Minibinder mutants against LptA

The target is the lipopolysaccharide transport periplasmic protein LptA from Helicobacter.

Target sequence: MKKLSILIPILAHILMGAEKLEVNAKTFQSDDKTNLIELNTDVFIKKANDKLWAQKVIIKTDKKRKPLEYTATGDVKFYVETQDGRKINGSAQKVVYDTIADEYRLYDNAKIQEKDSPNTITGEFMTLNNKNGQAYSQGAKDKPTTLIFLLDEEEDTKDSQSTSNKKQKKQ

Starting binder sequence: MITVKKLKKGVYEATVDGKKYTVELEVVKDKKKGRIVTISIYENDEVIGKSEHELGDKKLKEKDVPKIVANNVKAVVVLNQ

Folding the sequences together gives this model.
């Protein structure tokens, strides 16, 4: 007998409801004086096929509660499908998503890898434009930018990090 | 401009900037995480998001529920934008 899949909640999506957003954290805080929403500790956010893991997420809004900027910190990992159809895994110690530029900025030990590709980009600062999936890397003053293009050896062999690529039920 | 009204046990109405959401709230026990508040948020009978809030060993106090609902609904509404 298969155990009840409490640890795999995707199987519980037999219901016809369309759940496009999941948000897990130990605490949720908000402050209308500062227009900040704060998610703390073991944060997981899933929206459609896009996923993010972090220790902390801060959402800055305008006064009308429109999001301006998302900041994730603490061993940040993400998977995104860009508008041009690229599937990208990323990691960094800090990730900022600028909703106006539609662009991710990755800080501190940043890495971007396109799924099913040996190509990996690393750096101390990186940008990923969500509209076209273009990545740009910039080194720190004492750490040059590294571009690794390997045919037989990959610096990051964990394409399975997209294992949070849970099967999406069309609903 | 967020208000929360209890409709019945485990069911709330949140109003965020004039828009109304139905919120279902359930407390479950997890062996590793303790008590977890599971929240499902509906707009016009359609689920727009789910969230979890960890209480640990603390019990959910009814006086705290409006703030918990408001914080979770606000996050879900913003993240859906």
């Amino acid at each position: 007998m298969k155990k009840l899949s409490i640890l795999i909640p995707i199987l519980a999506h037999i219901l016809m409801g369309a759940e496009k957003l999941e948000v897990n954290a130990k605490t949720f805080q908000s402050d209308d004086k500062t227009n900040l929403i704060e998610l703390n500790t073991d944060v997981f956010i899933k929206k459609a096929n896009d996923k993010l893991w972090a220790q902390k997420v801060i959402i800055k809004t305008d006064k009308k509660r429109k999001p301006l900027e998302y900041t994730a910190t603490g061993d940040v990992k993400f998977y995104v499908e860009t508008q041009d159809g690229r599937k990208i895994n990323g990691s960094a110690q800090k990730v900022v998503y600028d909703t106006i530029a539609d662009e991710y900025r990755l800080y501190d030990n940043a890495k971007i890898q396109e799924k099913d590709s040996p190509n990996t980009i690393t750096g101390e600062f990186m940008t990923l434009n969500n509209k076209n999936g273009q990545a740009y890397s910039q080194g720190a003053k004492d750490k040059p930018t590294t571009l690794i293009f390997l045919l037989d050896e990959e610096e990051d062999t964990k394409d399975s990090q997209s294992t949070s690529n849970k099967k999406q039920k069309k609903q | 401009m967020i208000t929360v009204k209890k409709l019945k046990k485990g069911v709330y109405e949140a109003t965020v900037d004039g828009k109304k959401y139905t919120v279902e709230l359930e407390v479950v026990k997890d062996k590793k995480k303790g008590r977890i508040v599971t929240i499902s948020i509906y707009e016009n009978d359609e689920v727009i998001g789910k969230s979890e809030h960890e209480l640990g060993d603390k019990k959910l106090k009814e006086k705290d529920v409006p703030k918990i609902v408001a914080n979770n609904v606000k996050a879900v509404v913003v993240l859906n934008q």

All structures and outcomes here come from computed predictions, and none has been measured.

1. Q: Binder Gly10 lies in a loop with no lasting target contact. Leu79, on the binder's helix, nestles among target Leu21, Val23, Ile45, Ile59 and Tyr70. What do G10D and L79E do to the interaction? A: They are predicted to loosen it greatly, and no reliable bound arrangement emerges. Burying a charge in a hydrophobic pocket is the likely cause, though the mutations are not tested separately. The start remains the working design.

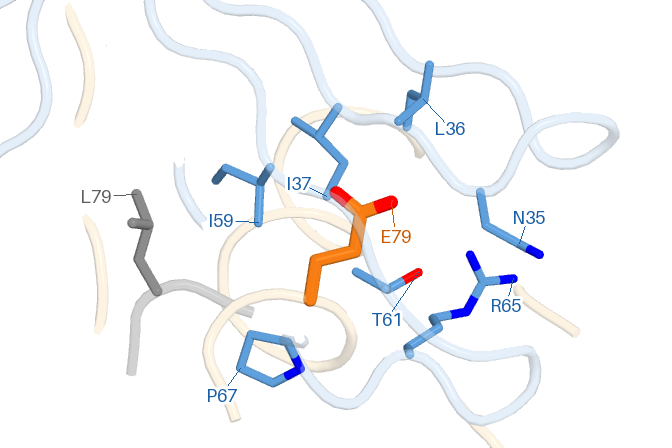
L79E near target Ile37 and Ile59, with the old side chain gray, the new one orange and target residues blue. These views use one predicted model apiece and draw its polar contacts as dashes; only those that persist from model to model count as bonds in the text.

2. Q: Binder Ile2, on the first strand, touches target Arg65, while the helix's Asn71 hydrogen-bonds to target Ser30 and the Phe28 backbone. Is binding diminished by I2F with N71L? A: Yes, predicted binding is diminished. Phe2 still touches Arg65, and Leu71 rests against target Phe28, Gln29 and Ser30 without hydrogen bonds. Either hydrophobic replacement may fit its partly polar surroundings poorly.

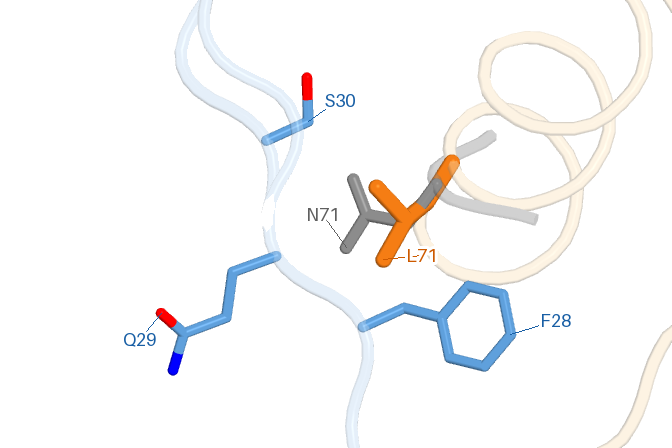
N71L beside target Phe28, Gln29 and Ser30.

3. Q: Binder Gly49, on the fifth strand, grazes target Leu21, and the helix's Val78 sits against target Ile37, Thr61 and Pro67. True or false: the G49L, V78E mutant and the working design bind about equally? A: False; the mutant is predicted to bind far worse and cannot be placed with confidence. Glutamate probably suits that largely nonpolar patch badly, and leucine may crowd the strand.

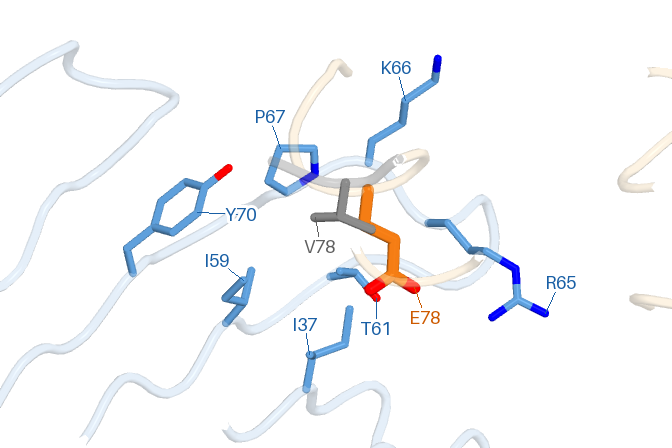
V78E among target Ile37, Thr61, Pro67 and Tyr70.

4. Q: At the end of the binder's helix, Leu79 fills the hydrophobic pocket and Asn80 touches target Leu21. Do L79T and N80Y weaken or strengthen the association? A: They weaken it sharply in the prediction, leaving no trustworthy complex. Threonine is plausibly too short and polar for the pocket, although the bulky tyrosine may contribute.

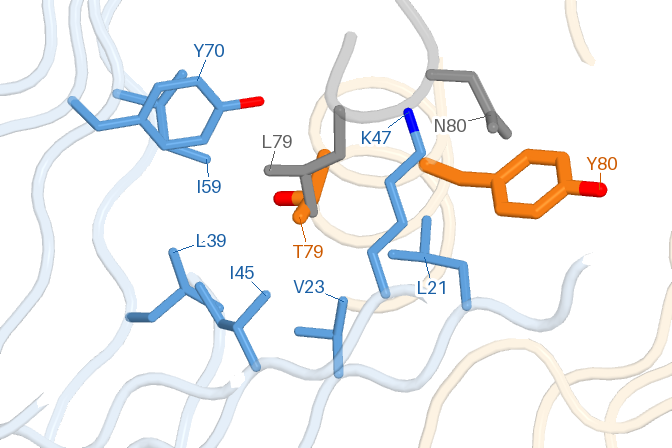
L79T and N80Y with target Leu21, Val23, Ile45 and Lys47.

5. Q: Binder Val47, on the fifth strand, brushes target Ala18, and binder Asn71 hydrogen-bonds to target Phe28 and Ser30. Are V47R and N71G bad news for binding? A: Neither good nor bad; predicted binding is about the same. Arg47 just reaches target Lys20, and Gly71 scarcely meets Ser30. The hydrogen bonds of Asn71 thus seem dispensable, unless new contacts from binder Val16 and Val78 to target Arg65 compensate. Neither mutation is kept.

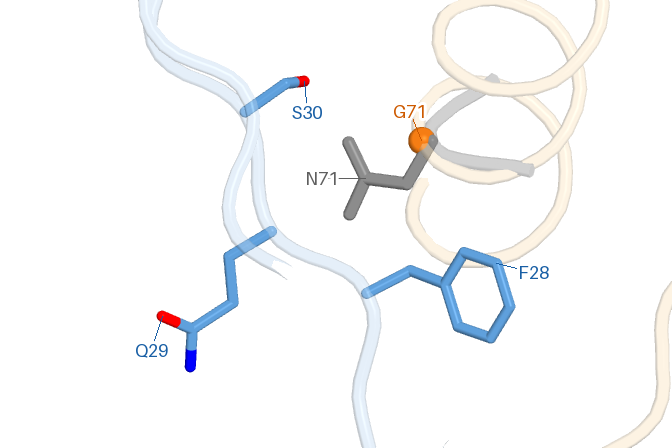
N71G beside target Phe28, Gln29 and Ser30.

6. Q: Asp17, in a binder loop, forms a salt bridge with target Arg65, while binder Val47 lightly touches target Ala18. What do D17Y and V47Y do to the interaction? A: They loosen the modelled interaction. Tyr17 lies against Arg65 but cannot pair with its charge, and Tyr47 finds no consistent partner. The lost salt bridge is a plausible cause.

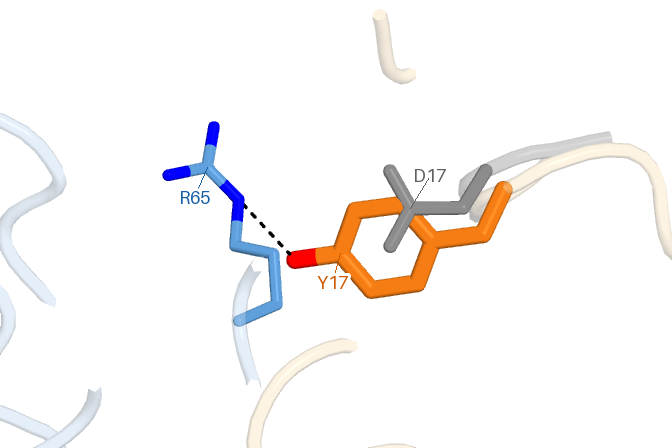
D17Y next to target Arg65.

7. Q: Binder Glu52, on the fifth strand, pairs backbone to backbone with target Val23 and leans on target Asn24. Is binding diminished in the E52L mutant? A: No; predicted binding is enhanced. Leu52 keeps both contacts and adds a backbone hydrogen bond to target Ala25, while binder Val78 reaches target Arg65. An uncharged side chain may let the paired strands settle together more easily. E52L enters the working design.

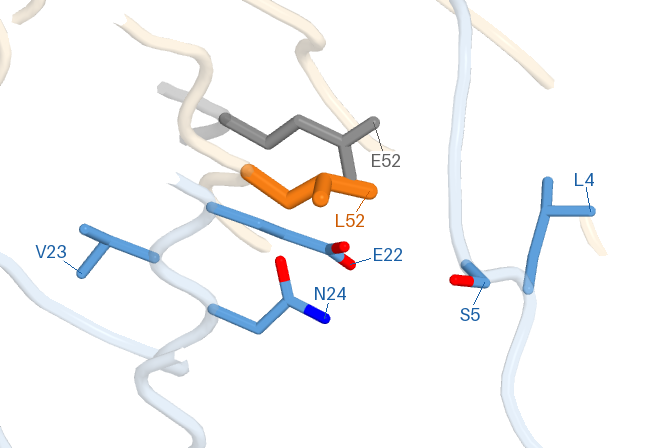
E52L alongside target Glu22, Val23 and Asn24.

8. Q: Binder Tyr42, on the fourth strand, has no regular target contact, and Glu54, on the fifth, touches target Lys26. True or false: Y42F with E54W leaves binding about equal? A: True, as computed. Phe42 stays out of contact, while Trp54 spreads over target Ala25, Lys26 and Asp42. Covering more of this polar edge apparently brings little, and the working design is unchanged.

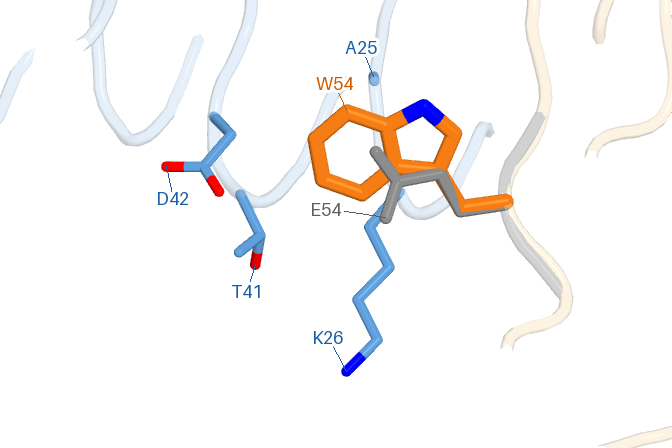
E54W with target Ala25, Lys26 and Asp42.

9. Q: Binder Leu79 lies among target Leu21, Val23, Ile45, Ile59 and Tyr70. Does L79H weaken or strengthen the association? A: It greatly weakens the predicted association, and the binder finds no dependable placement. This single mutation isolates the importance of Leu79. Histidine, like glutamate and threonine, probably brings too much polarity and the wrong shape to the pocket.

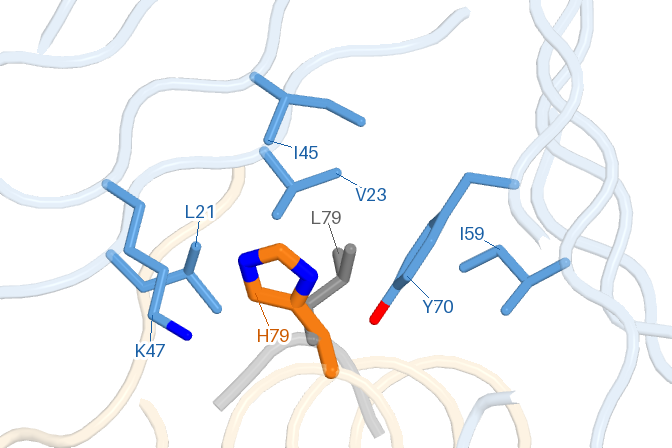
L79H amid target Leu21, Val23, Ile45, Ile59 and Tyr70.

10. Q: Binder Asp17 pairs with the charge of target Arg65, and Lys50, on the binder's fifth strand, shares backbone hydrogen bonds with target Leu21 and Val23. Are D17P and K50R bad news for binding? A: Yes, predicted binding is worse. Arg50 preserves the strand pairing, but Pro17 loses touch with the target. As with D17Y, suspicion falls on the missing salt bridge.

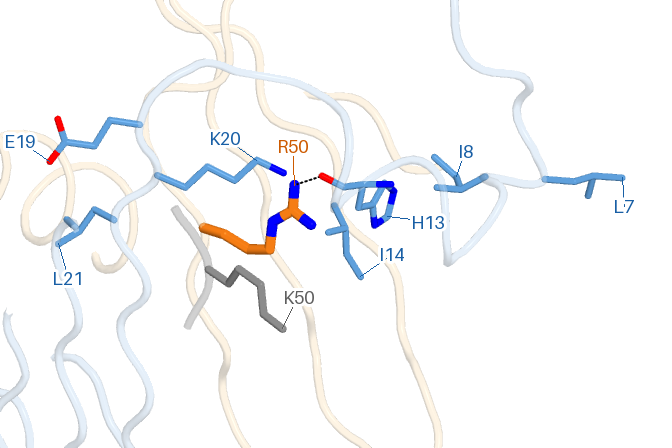
K50R near target Glu19, Lys20 and Leu21.

11. Q: Binder Lys50 pairs with the backbone of target Leu21 and Val23, and the helix's Asn72 touches target Phe28. What do K50R and N72H do to the interaction? A: They are predicted to tighten it. Arg50 keeps the pairing, and His72 meets Phe28, perhaps fitting its ring better than asparagine does. Binder Leu52 trades its backbone bonds to target Val23 and Ala25 for one to Asn24. Neither mutation is tested alone, and both join the working design.

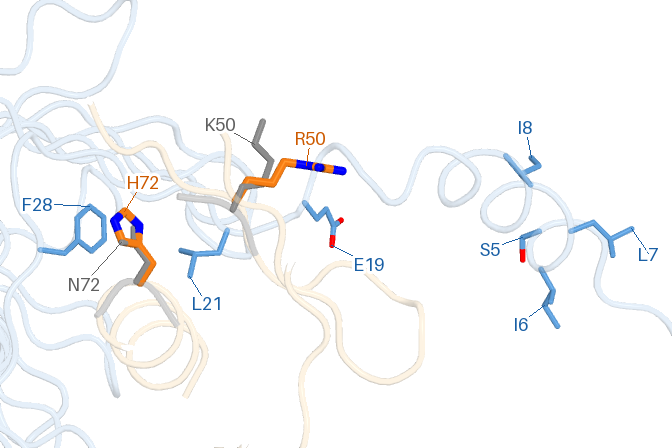
K50R and N72H with target Glu19, Leu21 and Phe28.

12. Q: On the binder's helix, Lys74 hydrogen-bonds to target Ser30 and forms a salt bridge with target Asp32, but lies near the target's positive Arg65. Binder Asn80 skims target Leu21 and Lys47. Is binding diminished by K74A with N80D? A: No; computed binding is enhanced. Ala74 only grazes target Ser30 and Ile37. Binder Asp80 and Gln81 gain backbone hydrogen bonds with Lys47, and binder Glu54 gains a salt bridge with target Lys26. Less positive charge near the target's basic residues may outweigh the lost bonds. Both mutations are carried forward.

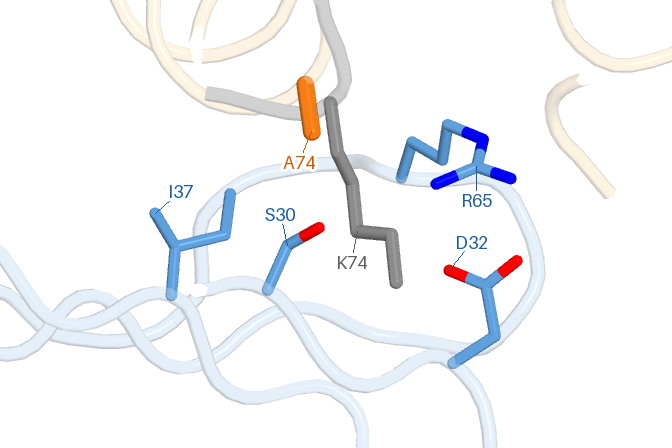
K74A near target Ser30, Asp32, Ile37 and Arg65.

13. Q: Ala75, on the binder's helix, sits against target Phe28. True or false: the A75Y mutant and the working design bind about equally? A: False; the mutant is expected to bind far worse, and no convincing complex forms. There is probably no room for a large ring where the helix lies so close to the target.

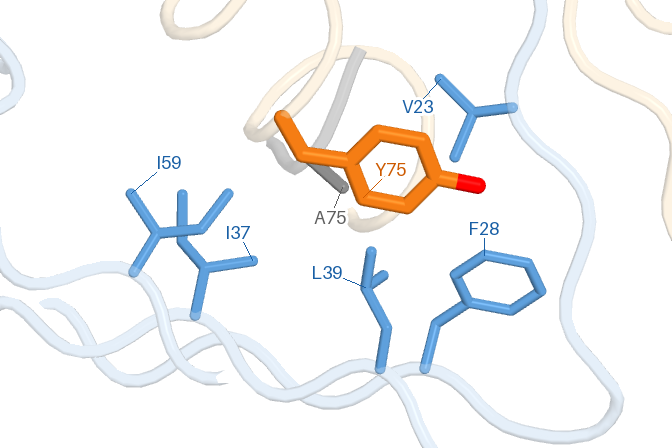
A75Y among target Val23, Phe28, Ile37 and Leu39.

14. Q: Binder Asn71 hydrogen-bonds to the backbone of target Phe28 and Ser30, and binder Ala74 brushes target Ser30 and Ile37. Do N71Q and A74Y weaken or strengthen the association? A: They severely weaken the modelled association, leaving the binder's position uncertain. One or both larger side chains may push the helix off the target.

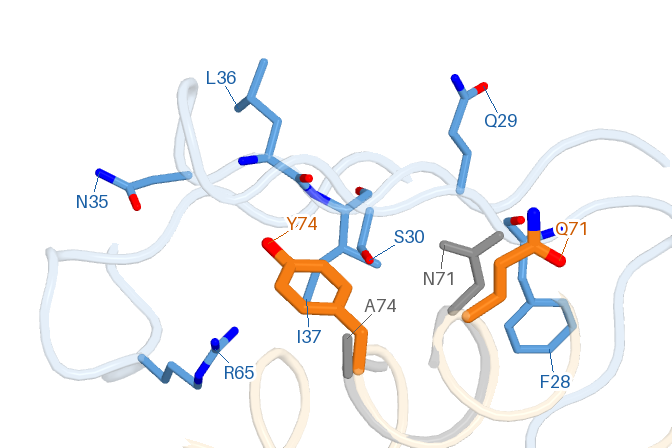
N71Q and A74Y with target Phe28, Ser30 and Ile37.

15. Q: Binder Arg50 bonds through its backbone to target Leu21 and Val23, while the helix's Ala70 makes no persistent contact. Are R50M and A70I bad news for binding? A: No, predicted binding holds about level. Met50 retains the backbone bonds, which need no particular side chain, and Ile70 just reaches target Ser30. The working design stays as it is.

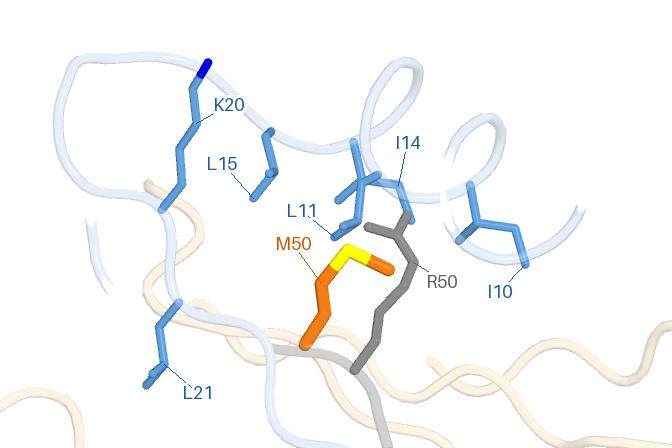
R50M near target Ile14, Lys20 and Leu21.

16. Q: On the binder's helix, Asn71 bonds to the backbone of target Phe28 and Ser30, and Val76 rests on target Leu21. What do N71E and V76F do to the interaction? A: They loosen it greatly in the prediction. Glu71 touches target Phe28 and Gln29 without hydrogen bonds, Phe76 contacts target Leu21 and Val23, and binder Glu54 loses its salt bridge. Since glycine is tolerated at 71, the added charge or crowding at 76 seems a likelier cause than the lost hydrogen bonds.

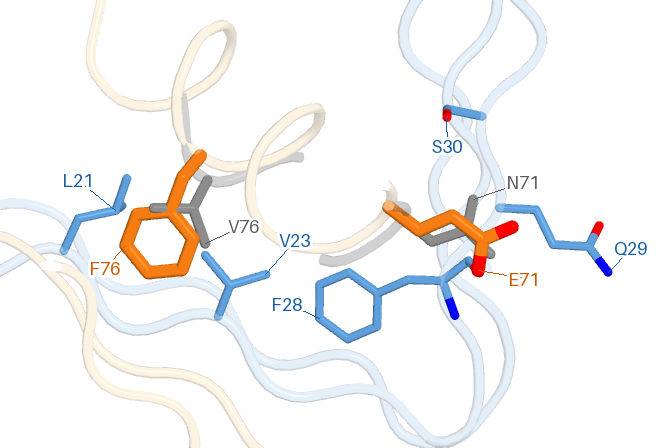
N71E and V76F with target Leu21, Val23, Phe28 and Gln29.

17. Q: Binder Val16, on the second strand, touches target Arg65, and binder His72 lies against target Phe28. Is binding diminished by V16E with H72Y? A: Yes, predicted binding is greatly diminished. Glu16 forms a salt bridge with Arg65 while binder Asp17 loses its own. Tyr72 still meets Phe28, but the binder's fifth strand exchanges packing against target Val23 and Asn24 for new hydrogen bonds. The larger ring may displace that strand, though the contacts do not explain so large a drop.

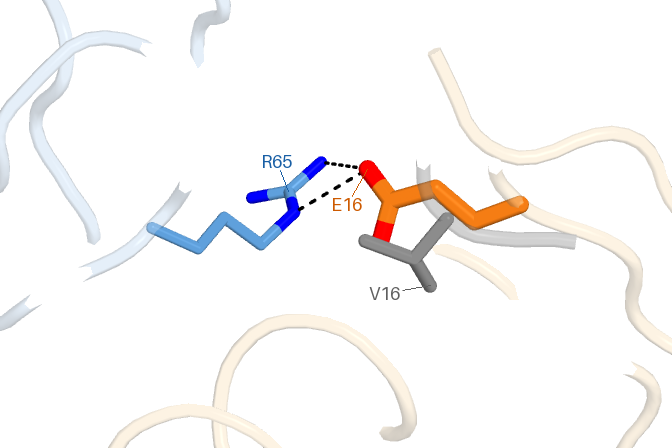
V16E next to target Arg65.

The best design overall is mutant 12, which carries K50R, E52L, N72H, K74A and N80D and is predicted to bind far better than the start.

Final binder sequence: MITVKKLKKGVYEATVDGKKYTVELEVVKDKKKGRIVTISIYENDEVIGRSLHELGDKKLKEKDVPKIVANHVAAVVVLDQ

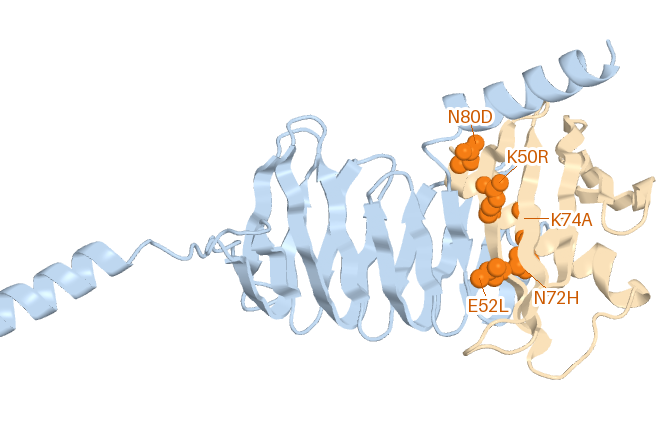
The final complex, with the target pale blue, the binder pale orange and side chains that differ from the start as orange spheres.

The predictions favor a binder that lays a closely fitting helix on LptA's hydrophobic surface. Binder Leu79 fills the pocket formed by target Leu21, Val23, Ile45, Ile59 and Tyr70, and binder position 75 does best small, as alanine against target Phe28. Paired mutations also suggest keeping the binder's compact valines at 76 and 78, with histidine at 72, alanine at 74 and aspartate at 80. Asparagine suits position 71, though glycine appears tolerable.

Beside the helix, binder residues 50 to 52 run along the target's strand at Leu21 to Asn24. Position 50 accepts several long side chains, and leucine is preferred to glutamate at 52. Binder Asp17 appears worth keeping opposite target Arg65. The predictions argue against polar residues at 79 and a large ring at 75 and, less directly, against charge at 78 and bulky aromatics at 72, 74 and 76.